A proline in a loop, just past a run of glutamates, is the landmark of this site on the target, an SRPBCC family protein from Halobacteria. The binder is a 65-residue, three-helix minibinder. All structures and binding effects here are inferred by computation, not observed.

Target: MADDIAGPVGPVDYPVLRQIRDLLLEEEPLVESTAFDDPVNPTELIVEFSSESDSPGRMEITWWKRGAYRYHYTESGGVDFRFDNHPKDGAPNAHFHPPPNAGPAEPSFLAGVTQPQIVTRAVITRWRRALIEGQGLESLNSDTDQ

Starting binder: MKKRKLFKFYKKFNRIKRKFLRMKRKRGPSAKDFIKLYKKFLAELEKAGVTKDEFFNFSFEADKQ

Here is the predicted structure of the unmutated complex.
Amino acid sequence: MADDIAGPVGPVDYPVLRQIRDLLLEEEPLVESTAFDDPVNPTELIVEFSSESDSPGRMEITWWKRGAYRYHYTESGGVDFRFDNHPKDGAPNAHFHPPPNAGPAEPSFLAGVTQPQIVTRAVITRWRRALIEGQGLESLNSDTDQ
Amino acid sequence: MKKRKLFKFYKKFNRIKRKFLRMKRKRGPSAKDFIKLYKKFLAELEKAGVTKDEFFNFSFEADKQ
Repeated sequence: MADDIAGPVGPVDYPVLRQIRDLLLEEEPLVESTAFDDPVNPTELIVEFSSESDSPGRMEITWWKRGAYRYHYTESGGVDFRFDNHPKDGAPNAHFHPPPNAGPAEPSFLAGVTQPQIVTRAVITRWRRALIEGQGLESLNSDTDQ
Repeated sequence: MKKRKLFKFYKKFNRIKRKFLRMKRKRGPSAKDFIKLYKKFLAELEKAGVTKDEFFNFSFEADKQ
């Protein structure tokens, strides 16, 4: 029973989710609000972006104690993508599921990045570049090292 | 060098975000106001010969410090 609850990713890392919430509220002007999915047993941080962006969207964020994470962004207009990490053989295994429907996994530009604050800033920066500046959805996971 | 120019823009963008967030807490300007400042900042990058990819890649690495 304990192994089933913990699973290969371990339990949800609530202190990390709180740190991510605080970082977003302190650093990203376009975050309108944040909430946890459950005030007693939170599993996801829900981030709502300002209604005056090009399309109102939200991001659902989870971190697990063993370093797995999921950043899942959706818009009512049909944009759906994810940045995931599911460690394999004890090593990070970061993937991107491209829009519009969180399609088949690709290697993530976040490969090798393990700090929650850095991952969060990077995902938000890519979101802002792609959707707010209008660089396009193909830029979300573009390689930084050409 | 170009690394010094990139760091200067990195600091400027962070100052813009912090200033906006302080104003937002009081009686916040709209998201449209920030988006205008962001797009103006990106235009300044391009005018200075810094591509958006160069800036965002630099910012990503700088955030790791």

Binder helix 1 lies against that proline, target P29. Helix 2 spans target L30, E52, I132 and E133, and helix 3 follows the target helix bearing A122, T125 and R129. Each design mutates the baseline, the best binder so far.

## Design 1: three helices

L21->F + K32->Y + D63->E changes a leucine lying on target E27 and P29, a lysine on E52 and an aspartate on R121. Assuming the binder acquires all three, the complex is predicted to be far less stable. No reliable pose emerges, so I can't apportion blame.

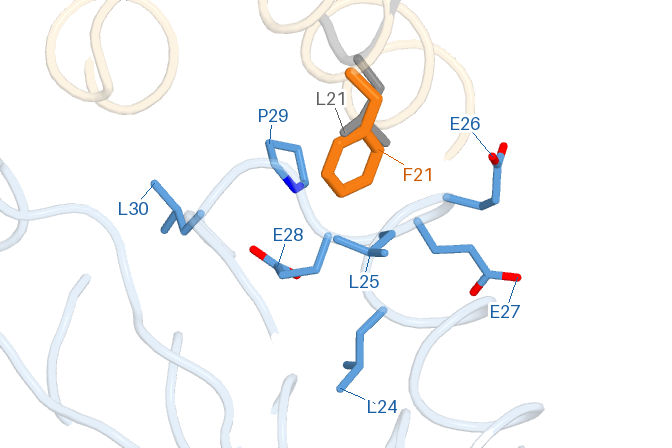
L21->F overlaid on the baseline pose, with the old side chain gray, the new orange, and target residues including E27 and P29 blue. Dashes in these pictures mark polar contacts in a single prediction; some don't hold up in repeat predictions, and the text doesn't count them.

## Design 2: the loop

S30->V replaces a loop serine that grazes target E52. With it, the modelled complex seems more tightly bound, and this becomes the baseline. The valine only brushes target P29, while binder F60 loses target V113; these contacts don't explain the gain.

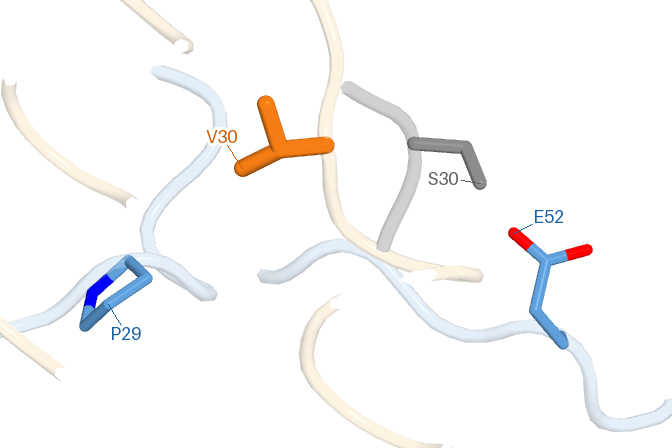
S30->V with target P29 and E52.

## Design 3: position 31

A31->M lengthens a helix 2 alanine that scarcely reaches target L30, S50 and E52. I'd call it a heavy loser for predicted binding. The binder has no dependable placement; perhaps this baseline cannot accommodate the longer side chain.

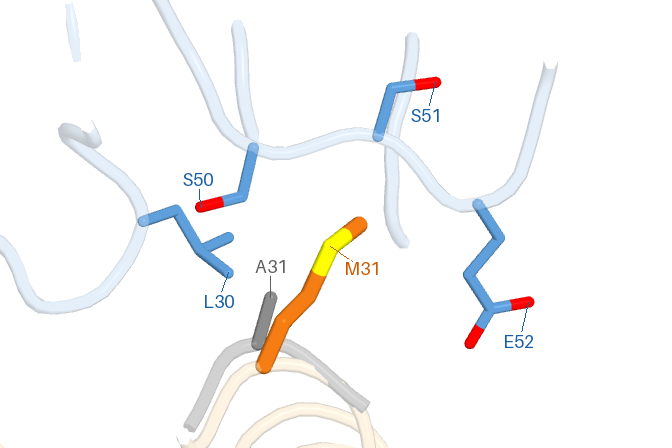
A31->M with target L30, S50, S51 and E52.

## Design 4: position 60

F60->V removes a helix 3 ring resting on target L110, I118 and A122. With this mutation alone, the complex is expected to be far less stable, and no convincing pose remains. Valine is probably too short to cover that hydrophobic patch.

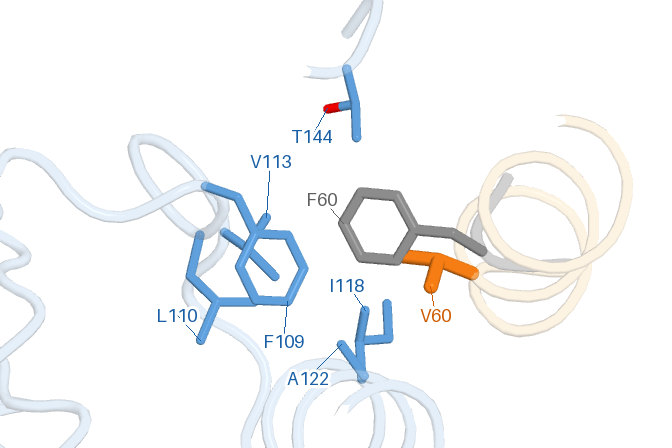
F60->V with target L110, I118 and A122.

## Design 5: mid-helix 2

F34->V + Y38->E + K39->M replaces one ring on target P29 and L30, another on R128 and I132, and a lysine grazing I132. The modelled complex seems far more loosely bound, with no settled pose. Losing both rings plausibly strips away too much packing surface.

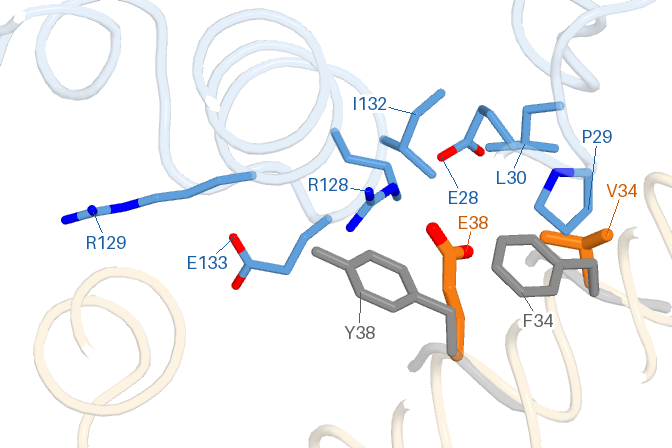
Y38->E and F34->V overlaid on the baseline pose, with target P29, L30, R128 and I132.

## Design 6: helices 2 and 3

In L42->K + F60->T + K64->W, the leucine had touched target E133, the phenylalanine the hydrophobic patch, and the lysine I118. I'd call this a major predicted loss. The pose is unresolved, but small, polar threonine looks a poor substitute for the ring.

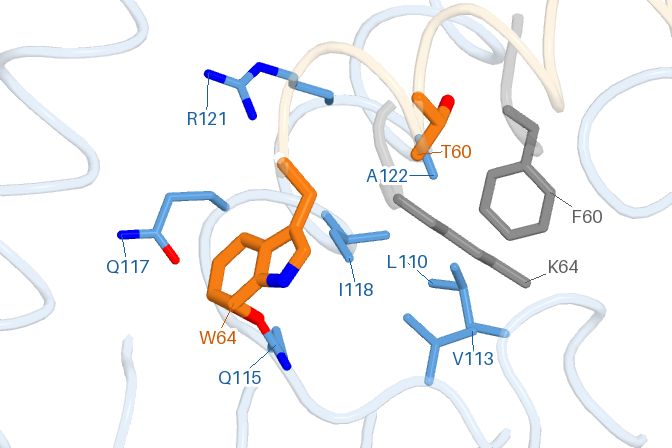
F60->T and K64->W with target L110, I118 and A122.

## Design 7: two lysines and a leucine

K17->Q + K32->T + L42->Y alters residues touching target P29, E52 and E133 respectively; binder K17 also sits near the like-charged target R128. Given these mutations, the computed complex is far less stable and has no trustworthy geometry. I can't single out a cause.

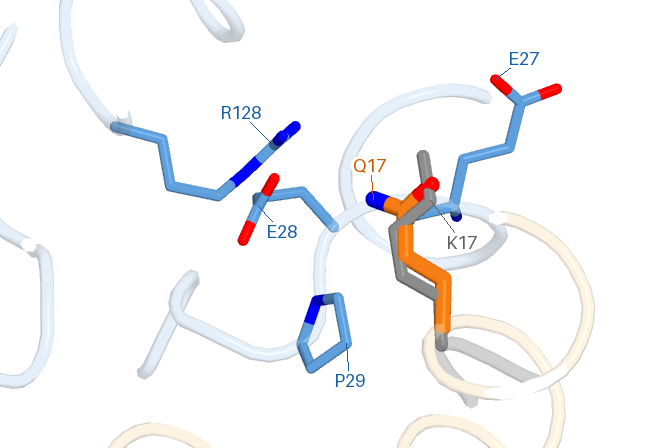
K17->Q with target E27, E28, P29 and R128.

## Design 8: positions 17, 32 and 60

K17->R + K32->F + F60->Y changes the lysines on target P29 and E52 and the ring on the hydrophobic patch. Predicted binding seems far looser, with no clear pose. Burying tyrosine's hydroxyl may be costly, though losing binder K32 could also matter.

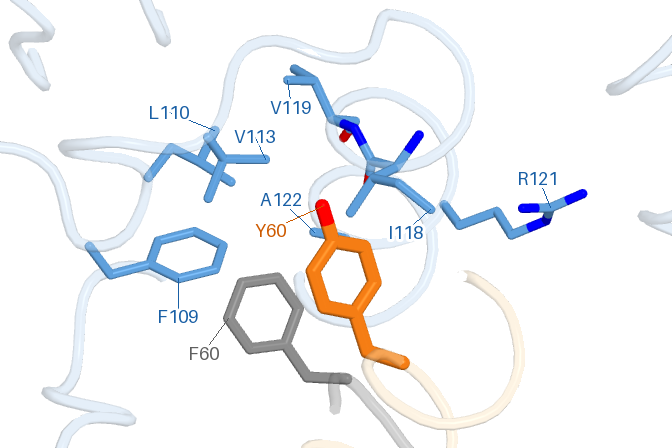
F60->Y overlaid on the baseline pose, with target L110, I118 and A122.

## Design 9: around the proline loop

L21->A + K24->I + I35->M replaces a leucine on target E26, E27 and P29, a lysine hydrogen-bonded to the P29 and V31 backbone, and an isoleucine on L30 and I132. I'd call it a big loser for computed binding, without a credible pose. Isoleucine's side chain cannot make those hydrogen bonds, but that effect isn't isolated.

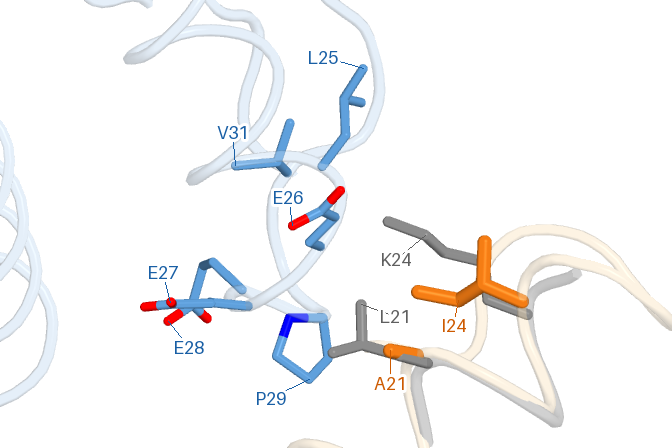
K24->I and L21->A overlaid on the baseline pose, with target E27, P29 and V31.

## Design 10: helices 1 and 3

K17->Y + F20->Y + N57->T changes two residues on target P29 and one on T144. Assuming the binder takes these, the complex is predicted to be far less stable. Its arrangement is uncertain; paired tyrosines might crowd the proline.

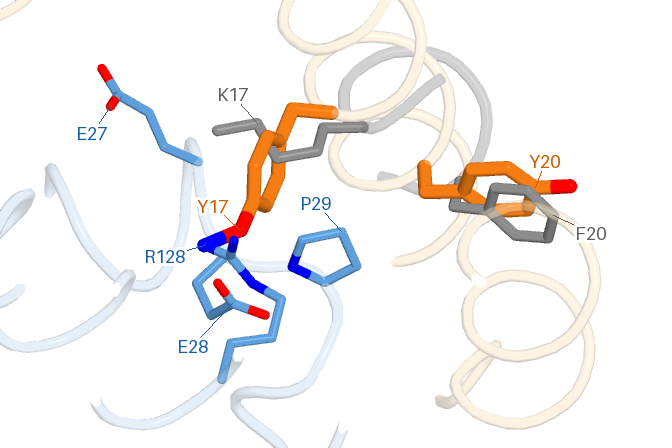
K17->Y and F20->Y with target E27, E28, P29 and R128.

## Design 11: three nonpolar residues

F13->V + I35->L + F60->H alters the contacts with target R128, with L30 and I132, and with the hydrophobic patch, respectively. The modelled complex seems far looser and finds no firm pose. Histidine's polarity probably suits the patch poorly, though the other mutations may contribute.

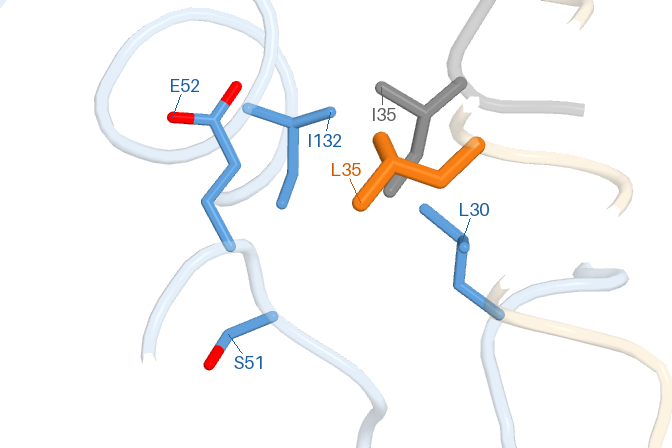
I35->L with target L30, S51, E52 and I132.

## Design 12: along helix 2

K32->Y + Y38->E + L42->Y replaces a lysine on target E52, a tyrosine on R128 and I132, and a leucine on E133. I'd call this a severe predicted loss. Lacking a reliable structure, I can only suggest that glutamate forfeits ring packing and repels target E133.

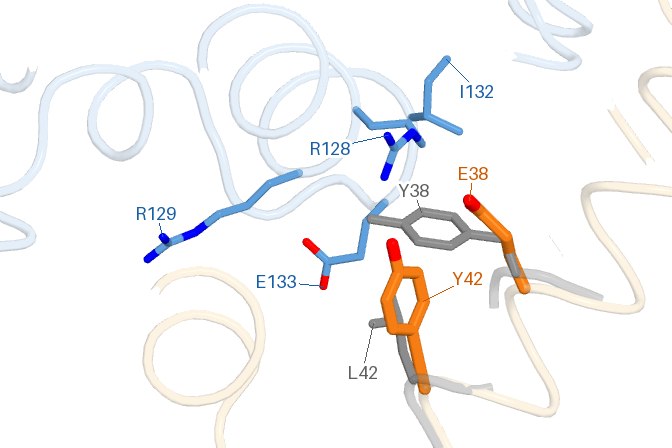
Y38->E and L42->Y overlaid on the baseline pose, with target R128, I132 and E133.

## Design 13: positions 17, 21 and 31

K17->L + L21->A + A31->M changes the lysine on target P29 near R128, the leucine on E26, E27 and P29, and the alanine skimming L30, S50 and E52. With all three acquired, the complex is predicted to be far more stable, and this becomes the baseline.

Binder L17 keeps target P29 without the like charge, A21 retains E26 and E27, and M31 lies across L30, S50, S51 and E52. Binder R18 gains a salt bridge to target E27, K24 trades its P29 and V31 hydrogen bonds for contact with E32, and I35 leaves L30. Since A31->M failed alone, context matters: perhaps the helix 1 mutations let the binder settle so that methionine fits.

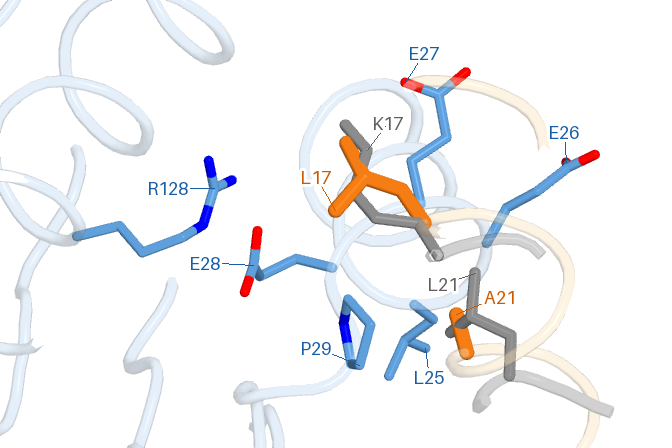
L21->A and K17->L with target E26, E27, P29 and R128.

## Design 14: positions 25, 34 and 53

R25->K + F34->M + D53->S replaces an arginine hydrogen-bonded to target L25's backbone, the ring on P29 and L30, and an aspartate that salt-bridges R129 and hydrogen-bonds Q135. The computed complex seems far more loosely bound, with no dependable pose. Serine cannot keep the salt bridge and methionine lacks a flat face for the proline; either could contribute.

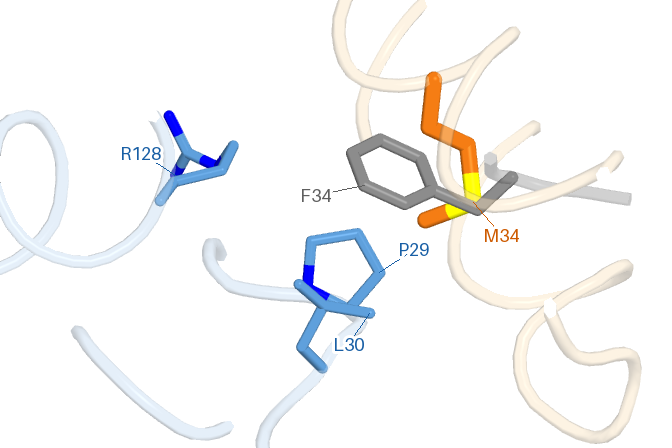
F34->M with target P29, L30 and R128.

## Design 15: positions 24, 31 and 52

K24->A + M31->E + K52->S removes lysines salt-bridged to target E32 and E133, and the methionine on L30 and S50 through E52. I'd call it neutral for predicted binding, and the baseline stays.

Binder A24 merely brushes target P29, but E31 keeps methionine's contacts and hydrogen-bonds the backbone of target S51 and E52. Binder S52 hydrogen-bonds target R129 and E133, and R25 reaches V31's backbone. These gains may offset the lost salt bridges.

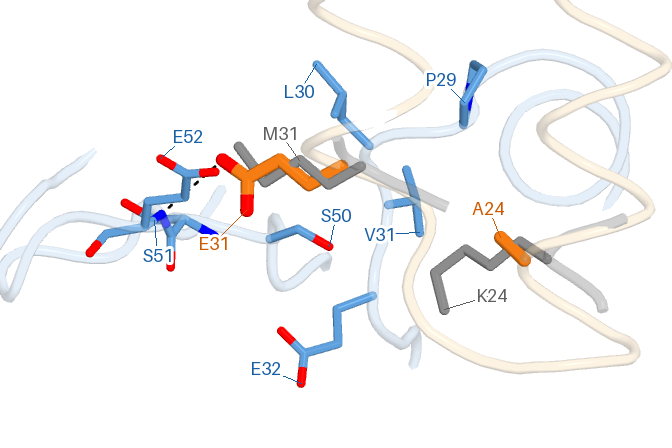
M31->E and K24->A with target P29, E32, S51 and E52.

## Design 16: positions 17, 37 and 52

L17->R + L37->E + K52->S changes the leucine on target P29, a leucine without a consistent target partner, and the lysine paired with E133. Assuming these mutations, the complex is predicted to be more stable, and all three carry forward.

Binder R17 keeps target P29, salt-bridges E27 and E28, and hydrogen-bonds E27's backbone, plausibly outweighing repulsion from R128. Binder S52 again bonds target R129 and E133, while E37 stays unengaged. Elsewhere, binder F13 gains target R128, Y38 and K39 gain I132, and K24 loses its salt bridge. Arginine is my likeliest explanation, but it isn't isolated.

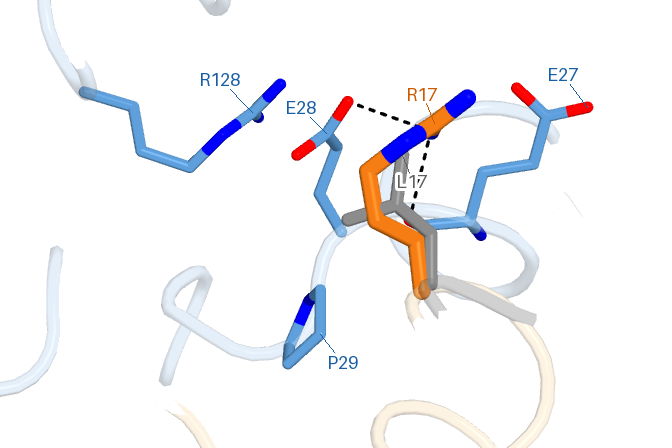
L17->R with target E27, E28, P29 and R128.

## Design 17: positions 25, 38 and 39

R25->E + Y38->W + K39->R replaces the arginine bonded to target L25's backbone, a tyrosine on I132 and E133, and a lysine on I132. The modelled complex seems more loosely bound, so the baseline stands.

Binder W38 keeps the hydrogen bond to target E133 and leans on R128, but E25 and R39 find no lasting partners. Binder F13 and F34 lose target R128, and positions 35, 38 and 39 all leave I132, which may explain the decline.

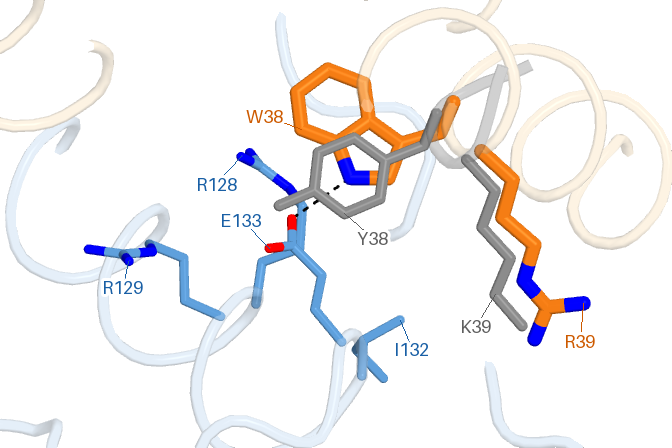
Y38->W and K39->R with target R128, I132 and E133.

## What the target wants

Design 16 is the best overall and is predicted to bind far better than the start. It carries K17->R + L21->A + S30->V + A31->M + L37->E + K52->S.

Final binder: MKKRKLFKFYKKFNRIRRKFARMKRKRGPVMKDFIKEYKKFLAELEKAGVTSDEFFNFSFEADKQ

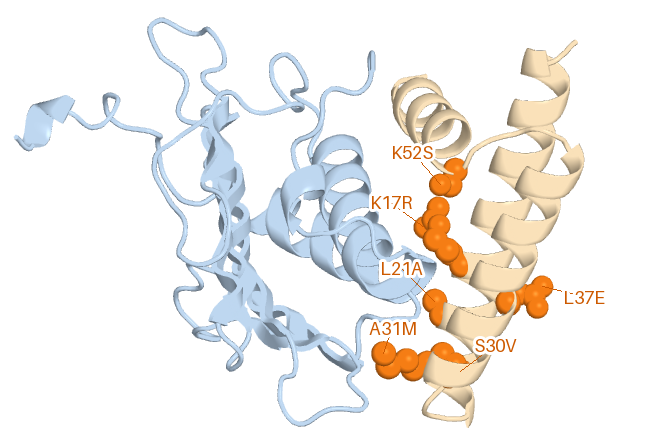
The final complex, with the target pale blue, the binder pale orange and mutated side chains as orange spheres.

The predictions favor phenylalanines at binder positions 20 and 34 against target P29, with arginines at 17 and 18 meeting the neighboring glutamates and K24 and R25 bonding to target backbone. They favor valine at 30, and a long side chain at 31 when accompanied by alanine at 21 and leucine or arginine at 17. Binder I35, Y38 and K39 cover target I132, while polar S52 and acidic D53 engage target R129.

Above all, they favor keeping binder F60 on the hydrophobic patch around target L110 and A122: valine alone was very costly, and every combination replacing it also fared badly. On less direct evidence, they argue against removing the rings at 34 and 38 or uncovering target I132.